Interviewer: The target is a bacterial YkuD domain-containing protein: MALRKIELTVGGTEVGRAKTWSYPSDDGKHYSIPTYNLEVRGTDARRATVTKTFEVIRFGVHRKTPAESTRVVGLADHQRYVIRGWLPDYSVHSAASPEMGAWHVFDNYLIHDGPDDPHNEAYATAGCIEICGGPAGFDRFNDLLITLSGSMKTTRGEKLHELGRAGTMSITYLRAGRPPLVEWRG

The starting minibinder is: MTEIQKAVLRALEELAEKYPYYRQALKNAMQMVKYFDVEDLYNMIKDLYEDFEDLEDVLEELKKEM

Predicted structure:
Amino acid sequence: MALRKIELTVGGTEVGRAKTWSYPSDDGKHYSIPTYNLEVRGTDARRATVTKTFEVIRFGVHRKTPAESTRVVGLADHQRYVIRGWLPDYSVHSAASPEMGAWHVFDNYLIHDGPDDPHNEAYATAGCIEICGGPAGFDRFNDLLITLSGSMKTTRGEKLHELGRAGTMSITYLRAGRPPLVEWRG
Amino acid sequence: MTEIQKAVLRALEELAEKYPYYRQALKNAMQMVKYFDVEDLYNMIKDLYEDFEDLEDVLEELKKEM
């Protein structure tokens, strides 16, 4: 039985700023990167269109090795992918961080939880999509996806696993100007 | 886990020990290994191989599995 289609769209127009640092090789500075809207679009059980928006980090600040310069990374061009899976045990932070899971987009690109407040937390970024609002925000994002999917599985974990394998959820990155590297002035 | 997944995980663990400044990024990648098929593992390792020639043997092993 096929799940309902879900369309994720990452916008290309800056809506806010986030504090970050050069990852994984920390150069001792904080950086300011833009945030964007991620639109979730689907239909409910009554076939009505549902649209909800989440603030996300789309670009990261990367320093691959101590010998390399710091640069902005992430997907800037218009691109579309079908979600390839749900990784239930993924944890963004240290081993002490909650295992909130992640959606697998392609290669090493994921959708996972991001900072509670992007202005006040220096959150490491490397170009994945990070849902702002911390664990609670990511839970709200995932609960919406489950609802829009129309899954009839019994548990939340089973619903997420099913959705990740169904091939019915896609993400489109709209073209964005690659942001310049900007030090955080705080 | 499959034998190739175990081989990739071992290679990433060894790399993390050799390059401490990259340890956290490699630990994040290791979390993904058990969910990745051979093609996903190949692409991940191929990207890392550009900076870490240490991965040549496991990259060749992945190529054989494809």

Designer: Every structure and effect discussed here is predicted, and none is measured.

Interviewer: If M32R is made in the binder, does predicted binding suffer?

Designer: No, it holds steady. Met32, on binder helix 2, rests against target Leu87, Tyr90, Asn108 and Leu110. Arginine gives up Leu87 but hydrogen-bonds to Asn108, perhaps an even trade. The starting design remains the reference, our best so far.

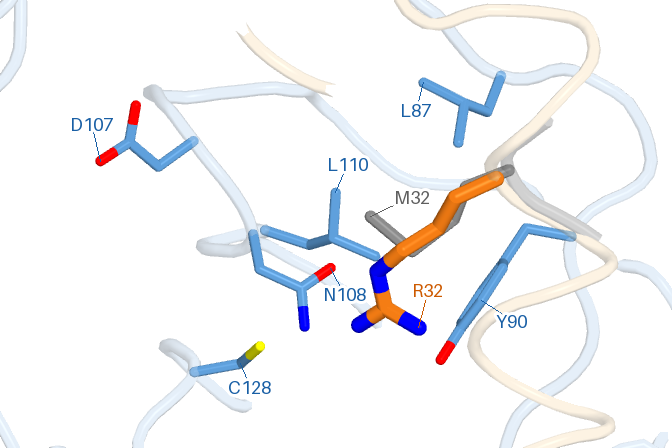
M32R near target Leu87, Tyr90, Asn108 and Leu110, with the old side chain gray, the new one orange and target residues blue. The close-ups each come from a single predicted structure, whose polar contacts are dashed; the description keeps to bonds found in a majority of the models.

Interviewer: What is the expected affinity change for M32V?

Designer: None to speak of, so methionine stays. The shorter valine keeps target Leu87 and Tyr90 but loses Asn108 and Leu110. Elsewhere, binder Tyr21 gains a hydrogen bond to target Ser25, which may help compensate.

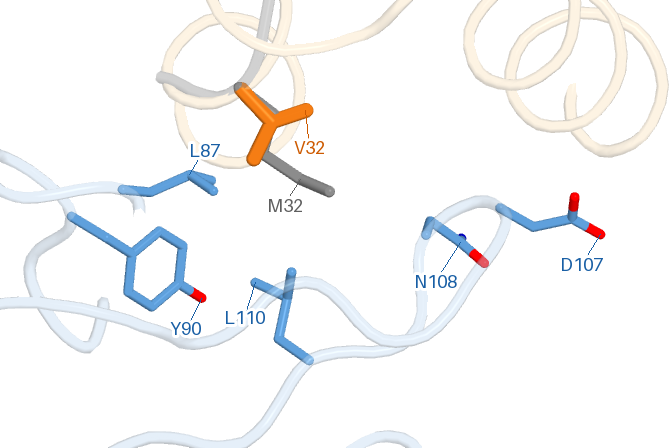
M32V with target Leu87, Tyr90, Asn108 and Leu110.

Interviewer: What consequence does N28M have for binding?

Designer: It is predicted to weaken. Asn28, on binder helix 2, hydrogen-bonds to target Tyr23, and methionine is poorly suited to that role. This may be the cause, but the mutant has no reliably modelled position on the target.

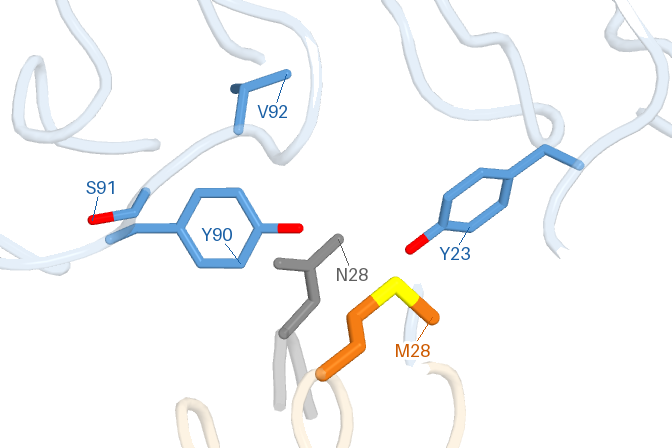
N28M with target Tyr23, Tyr90, Ser91 and Val92.

Interviewer: Would N28D be worth keeping?

Designer: Yes, predicted binding improves, and this mutant becomes the reference. Aspartate is about the size of asparagine and keeps the hydrogen bond to target Tyr23. Its charged carboxylate may be a better acceptor for that bond, though the contact alone doesn't establish why it helps.

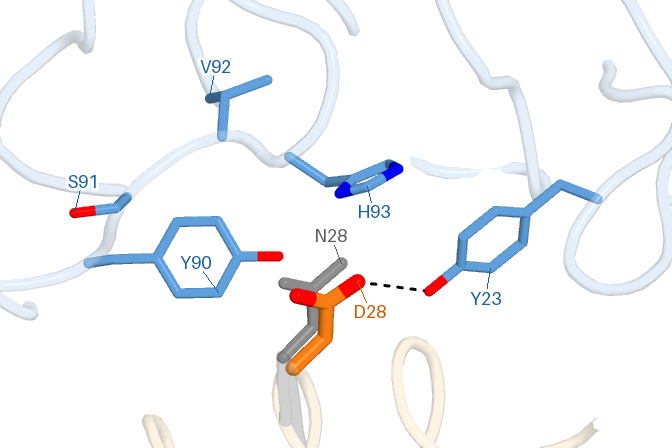
N28D with target Tyr23, Tyr90 and His93.

Interviewer: Does the E60K mutant retain less affinity than the reference?

Designer: No, it is predicted to retain about the same. Position 60 lies on binder helix 4, where neither side chain makes lasting contact with the target. That probably explains why reversing the charge matters so little. Glu60 stays.

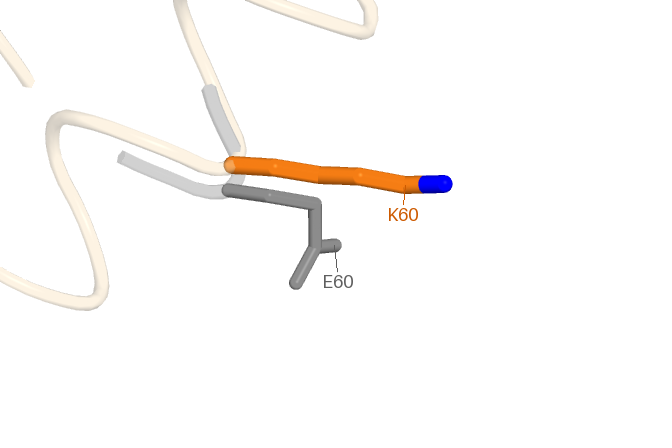
E60K, with no target residue close enough to draw.

Interviewer: Is Q24E predicted to be an improvement on the reference?

Designer: No, it is a step backward. Gln24, on binder helix 2, lies against target His93. Glutamate has nearly the same shape, so its negative charge is the likely problem, but the mutant complex is too uncertain to show how.

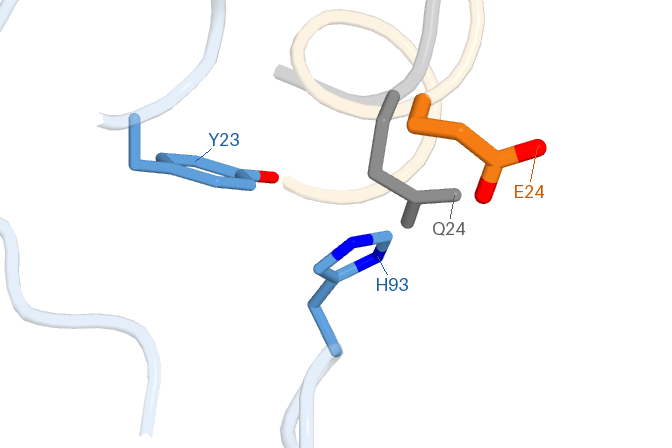
Q24E with target Tyr23 and His93.

Interviewer: If K34T is made, does binding suffer?

Designer: Yes, predicted binding suffers. Lys34, on binder helix 2, forms a salt bridge with target Asp89. Threonine, short and neutral, has no stable partner on the target, and binder Asn43 also loses touch with target Asp107. The missing charge pair plausibly accounts for the decline.

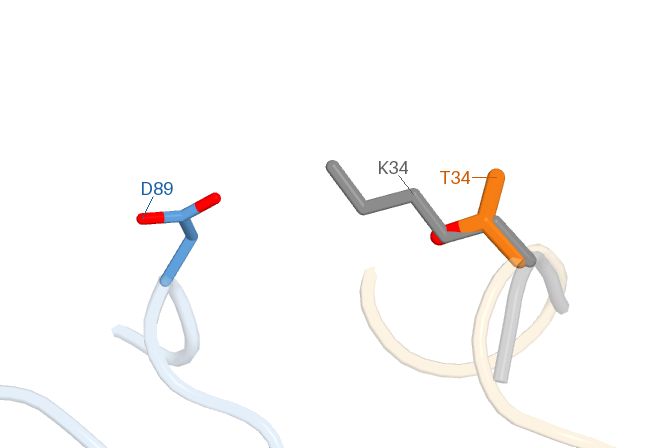
K34T with target Asp89.

Interviewer: What affinity change is expected for D51W?

Designer: A decrease. Asp51, on binder helix 3, makes a salt bridge with target Lys64. Tryptophan lies against Lys64 and target Pro24 but cannot pair charges, and binder Tyr22 loses its own contact with that lysine. The added nonpolar surface apparently fails to repay those losses.

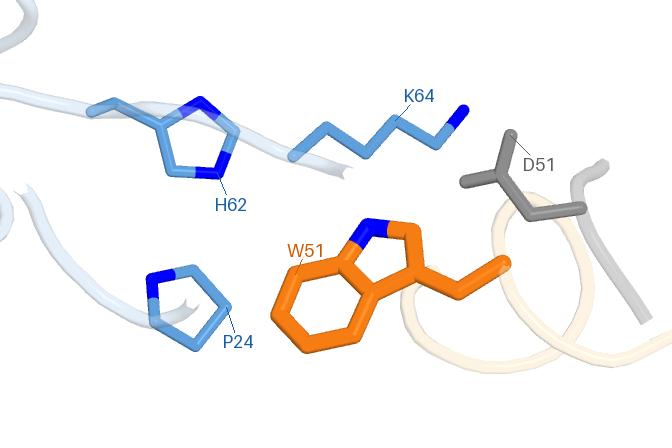
D51W with target Pro24, His62 and Lys64.

Interviewer: What does Y35N do to binding?

Designer: Predicted binding becomes much weaker. Tyr35, on binder helix 2, packs against target Leu87 and Pro88 and hydrogen-bonds to both the backbone and side chain of Asp89. The mutant cannot be placed with confidence, but asparagine is probably too small to combine that packing with that reach.

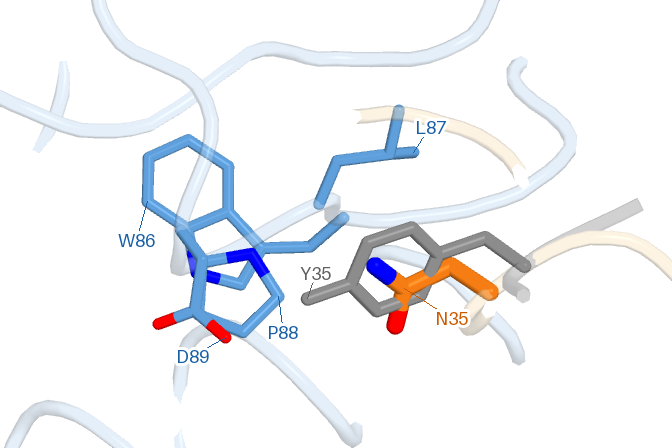
Y35N with target Trp86, Leu87, Pro88 and Asp89.

Interviewer: If D28F were adopted, would it be worth keeping?

Designer: No, predicted binding declines sharply, and no dependable bound arrangement emerges. Phenylalanine cannot replace the hydrogen bond from binder Asp28 to target Tyr23, and its ring may crowd the site. Together with the methionine result, this suggests that the position needs a small, polar side chain.

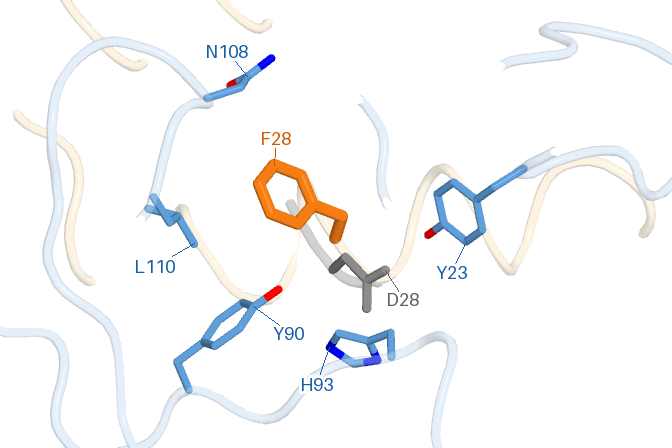
D28F with target Tyr23, Tyr90 and His93.

Interviewer: Does Q24Y leave the binder with less affinity than the reference?

Designer: Yes, it is expected to retain less. Tyrosine touches target His93, as glutamine does. Binder Gln31 gains a hydrogen bond to that histidine, while binder Asn43 loses contact with target Asp107. These mixed changes don't clearly explain the decline.

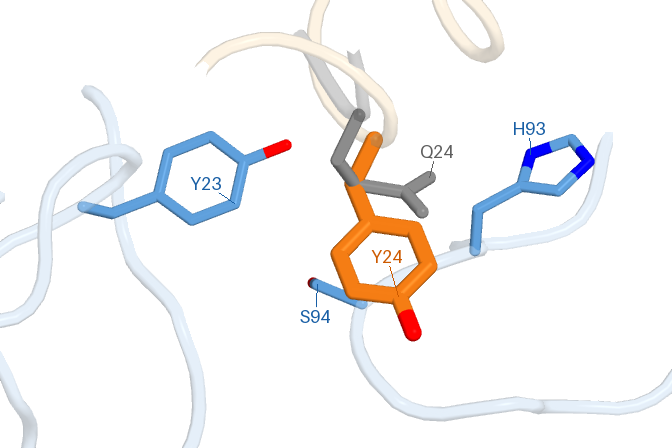
Q24Y with target Tyr23, His93 and Ser94.

Interviewer: Do the predictions make F36K an improvement on the reference?

Designer: No, they make it a setback. Phe36, in the binder loop between helices 2 and 3, rests on target His104 and Asp107. Lysine might seem a partner for that aspartate, but the mutant yields no convincing complex. Swapping a nonpolar ring for a charge may spoil the packing.

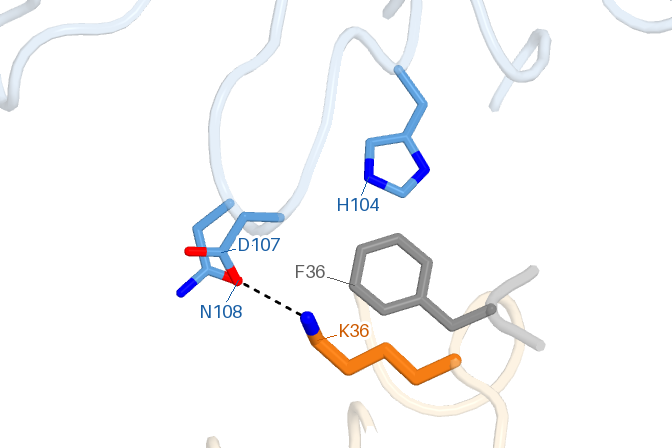
F36K with target His104, Asp107 and Asn108.

Interviewer: Would binding suffer with F36M?

Designer: No, it is predicted to hold steady. Methionine only grazes target Asp107 and no longer meets His104, while binder Met32 loses target Leu87. The ring therefore seems dispensable, and the contrast with lysine suggests that staying nonpolar matters more. With nothing gained, Phe36 stays.

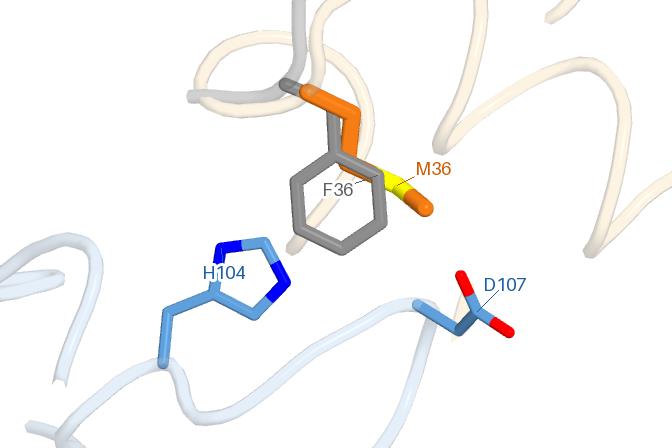
F36M with target His104 and Asp107.

Interviewer: What is the expected affinity change for Q24I?

Designer: An increase, so Q24I joins N28D in the reference. Isoleucine keeps the contact with target His93 and adds Tyr23 and Pro24, while binder Gln31 settles against target Ser91. A compact, branched hydrophobic side chain seems to fit among these rings better than glutamine, charged glutamate or bulky tyrosine.

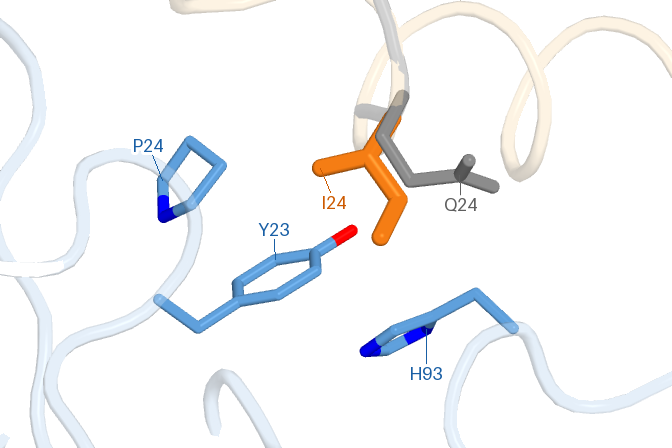
Q24I with target Tyr23, Pro24 and His93.

Interviewer: What consequence does Y22H have for binding?

Designer: Modelled binding becomes weaker. Tyr22, on binder helix 2, spans target Pro24 and Lys64. Histidine keeps only the lysine, and binder Gln31 loses its packing against target Ser91. The smaller, more polar ring probably covers this patch less well.

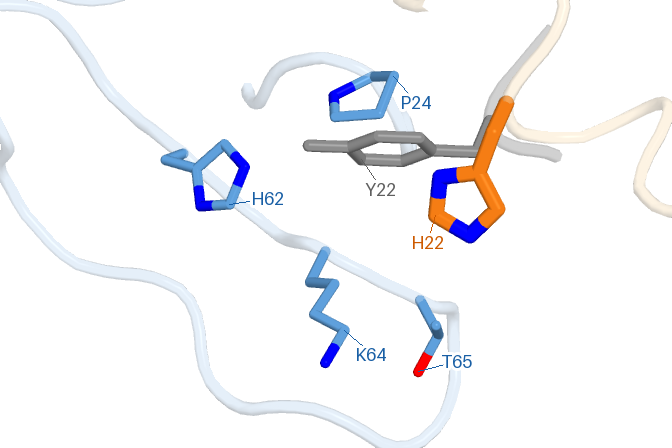
Y22H with target Pro24, His62, Lys64 and Thr65.

Interviewer: Would D47R be worth keeping?

Designer: Yes, predicted binding improves greatly, and the mutation enters the reference. Asp47, on binder helix 3, sits near another negative charge, target Asp107. Arginine lies against that residue and forms a salt bridge with it. Turning repulsion into attraction is the likely benefit, even though binder Asp37 loses its salt bridge to target Arg84 and binder Asp28 loses contact with target His93.

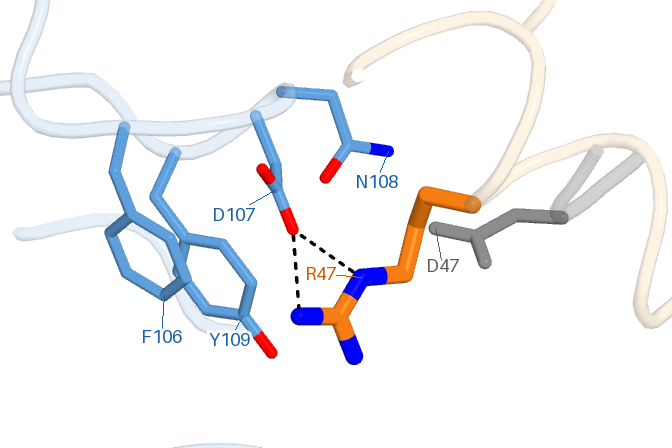
D47R with target Phe106, Asp107, Asn108 and Tyr109.

Interviewer: Does the D40L mutant retain less affinity than the reference?

Designer: Yes, far less, by prediction. Asp40, on binder helix 3, forms a salt bridge with target Arg84 and touches His104. Leucine contacts both but has no charge to offer the arginine. Binder Phe36 also loses target Leu87, and new hydrogen bonds elsewhere apparently cannot make up the difference.

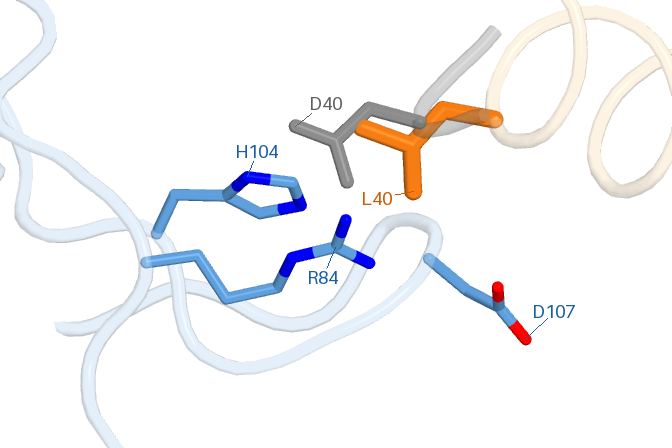
D40L with target Arg84, His104 and Asp107.

Interviewer: Is Y21Q predicted to improve on the reference?

Designer: No, it is a large step backward. Tyr21, on binder helix 2, lies along the target loop of Lys64, Thr65 and Pro66. Glutamine merely brushes the first two, and binder Tyr22, Ala25 and Met32 also lose some packing. The broad ring may help seat the whole helix.

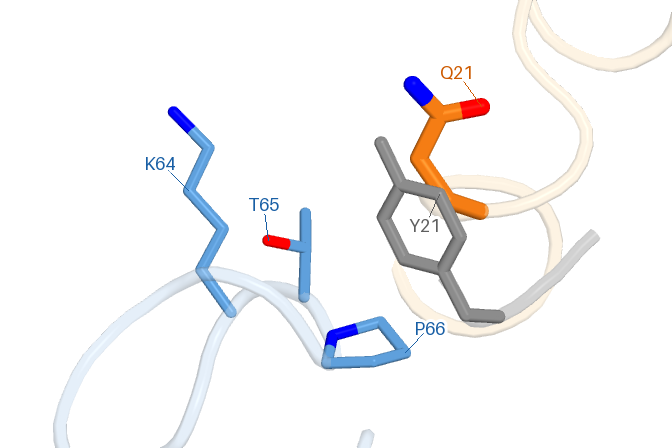
Y21Q with target Lys64, Thr65 and Pro66.

Interviewer: Which design comes out best overall?

Designer: The one carrying Q24I/N28D/D47R. It is predicted to bind far better than the start, and its interface is modelled with confidence.

Its sequence is: MTEIQKAVLRALEELAEKYPYYRIALKDAMQMVKYFDVEDLYNMIKRLYEDFEDLEDVLEELKKEM

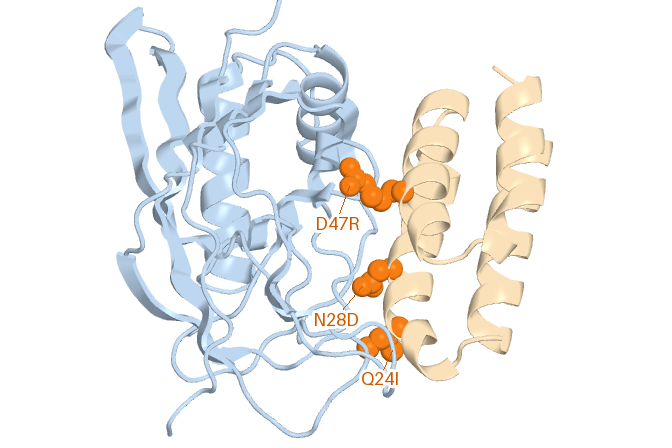
The final complex, with the target pale blue, the binder pale orange and the Q24I/N28D/D47R side chains as orange spheres.

Interviewer: What does this target want from a binder?

Designer: Along binder helix 2, the predictions favor close packing with well-placed hydrogen bonds. That means tyrosines at 21 and 22 against the target's Lys64 loop and Pro24, and another at 35 against target Leu87, Pro88 and Asp89. Near target Tyr23, they favor a compact hydrophobic residue at binder position 24 and a small hydrogen-bond acceptor, preferably aspartate, at 28.

On binder helix 3, they favor complementary charges: negative at 40 for target Arg84, and positive at 47 for target Asp107. Binder Lys34 and Asp51 also fare better than the replacements tried, although their salt bridges are absent from the final model. The binder has more freedom at 32, which accepts valine or arginine, at 36, which accepts methionine, and at 60, away from the interface.

The predictions argue against shrinking the binder's interface tyrosines, putting large nonpolar groups at 28, placing glutamate or tyrosine at 24 or lysine at 36, and trading a charge pair for hydrophobic bulk.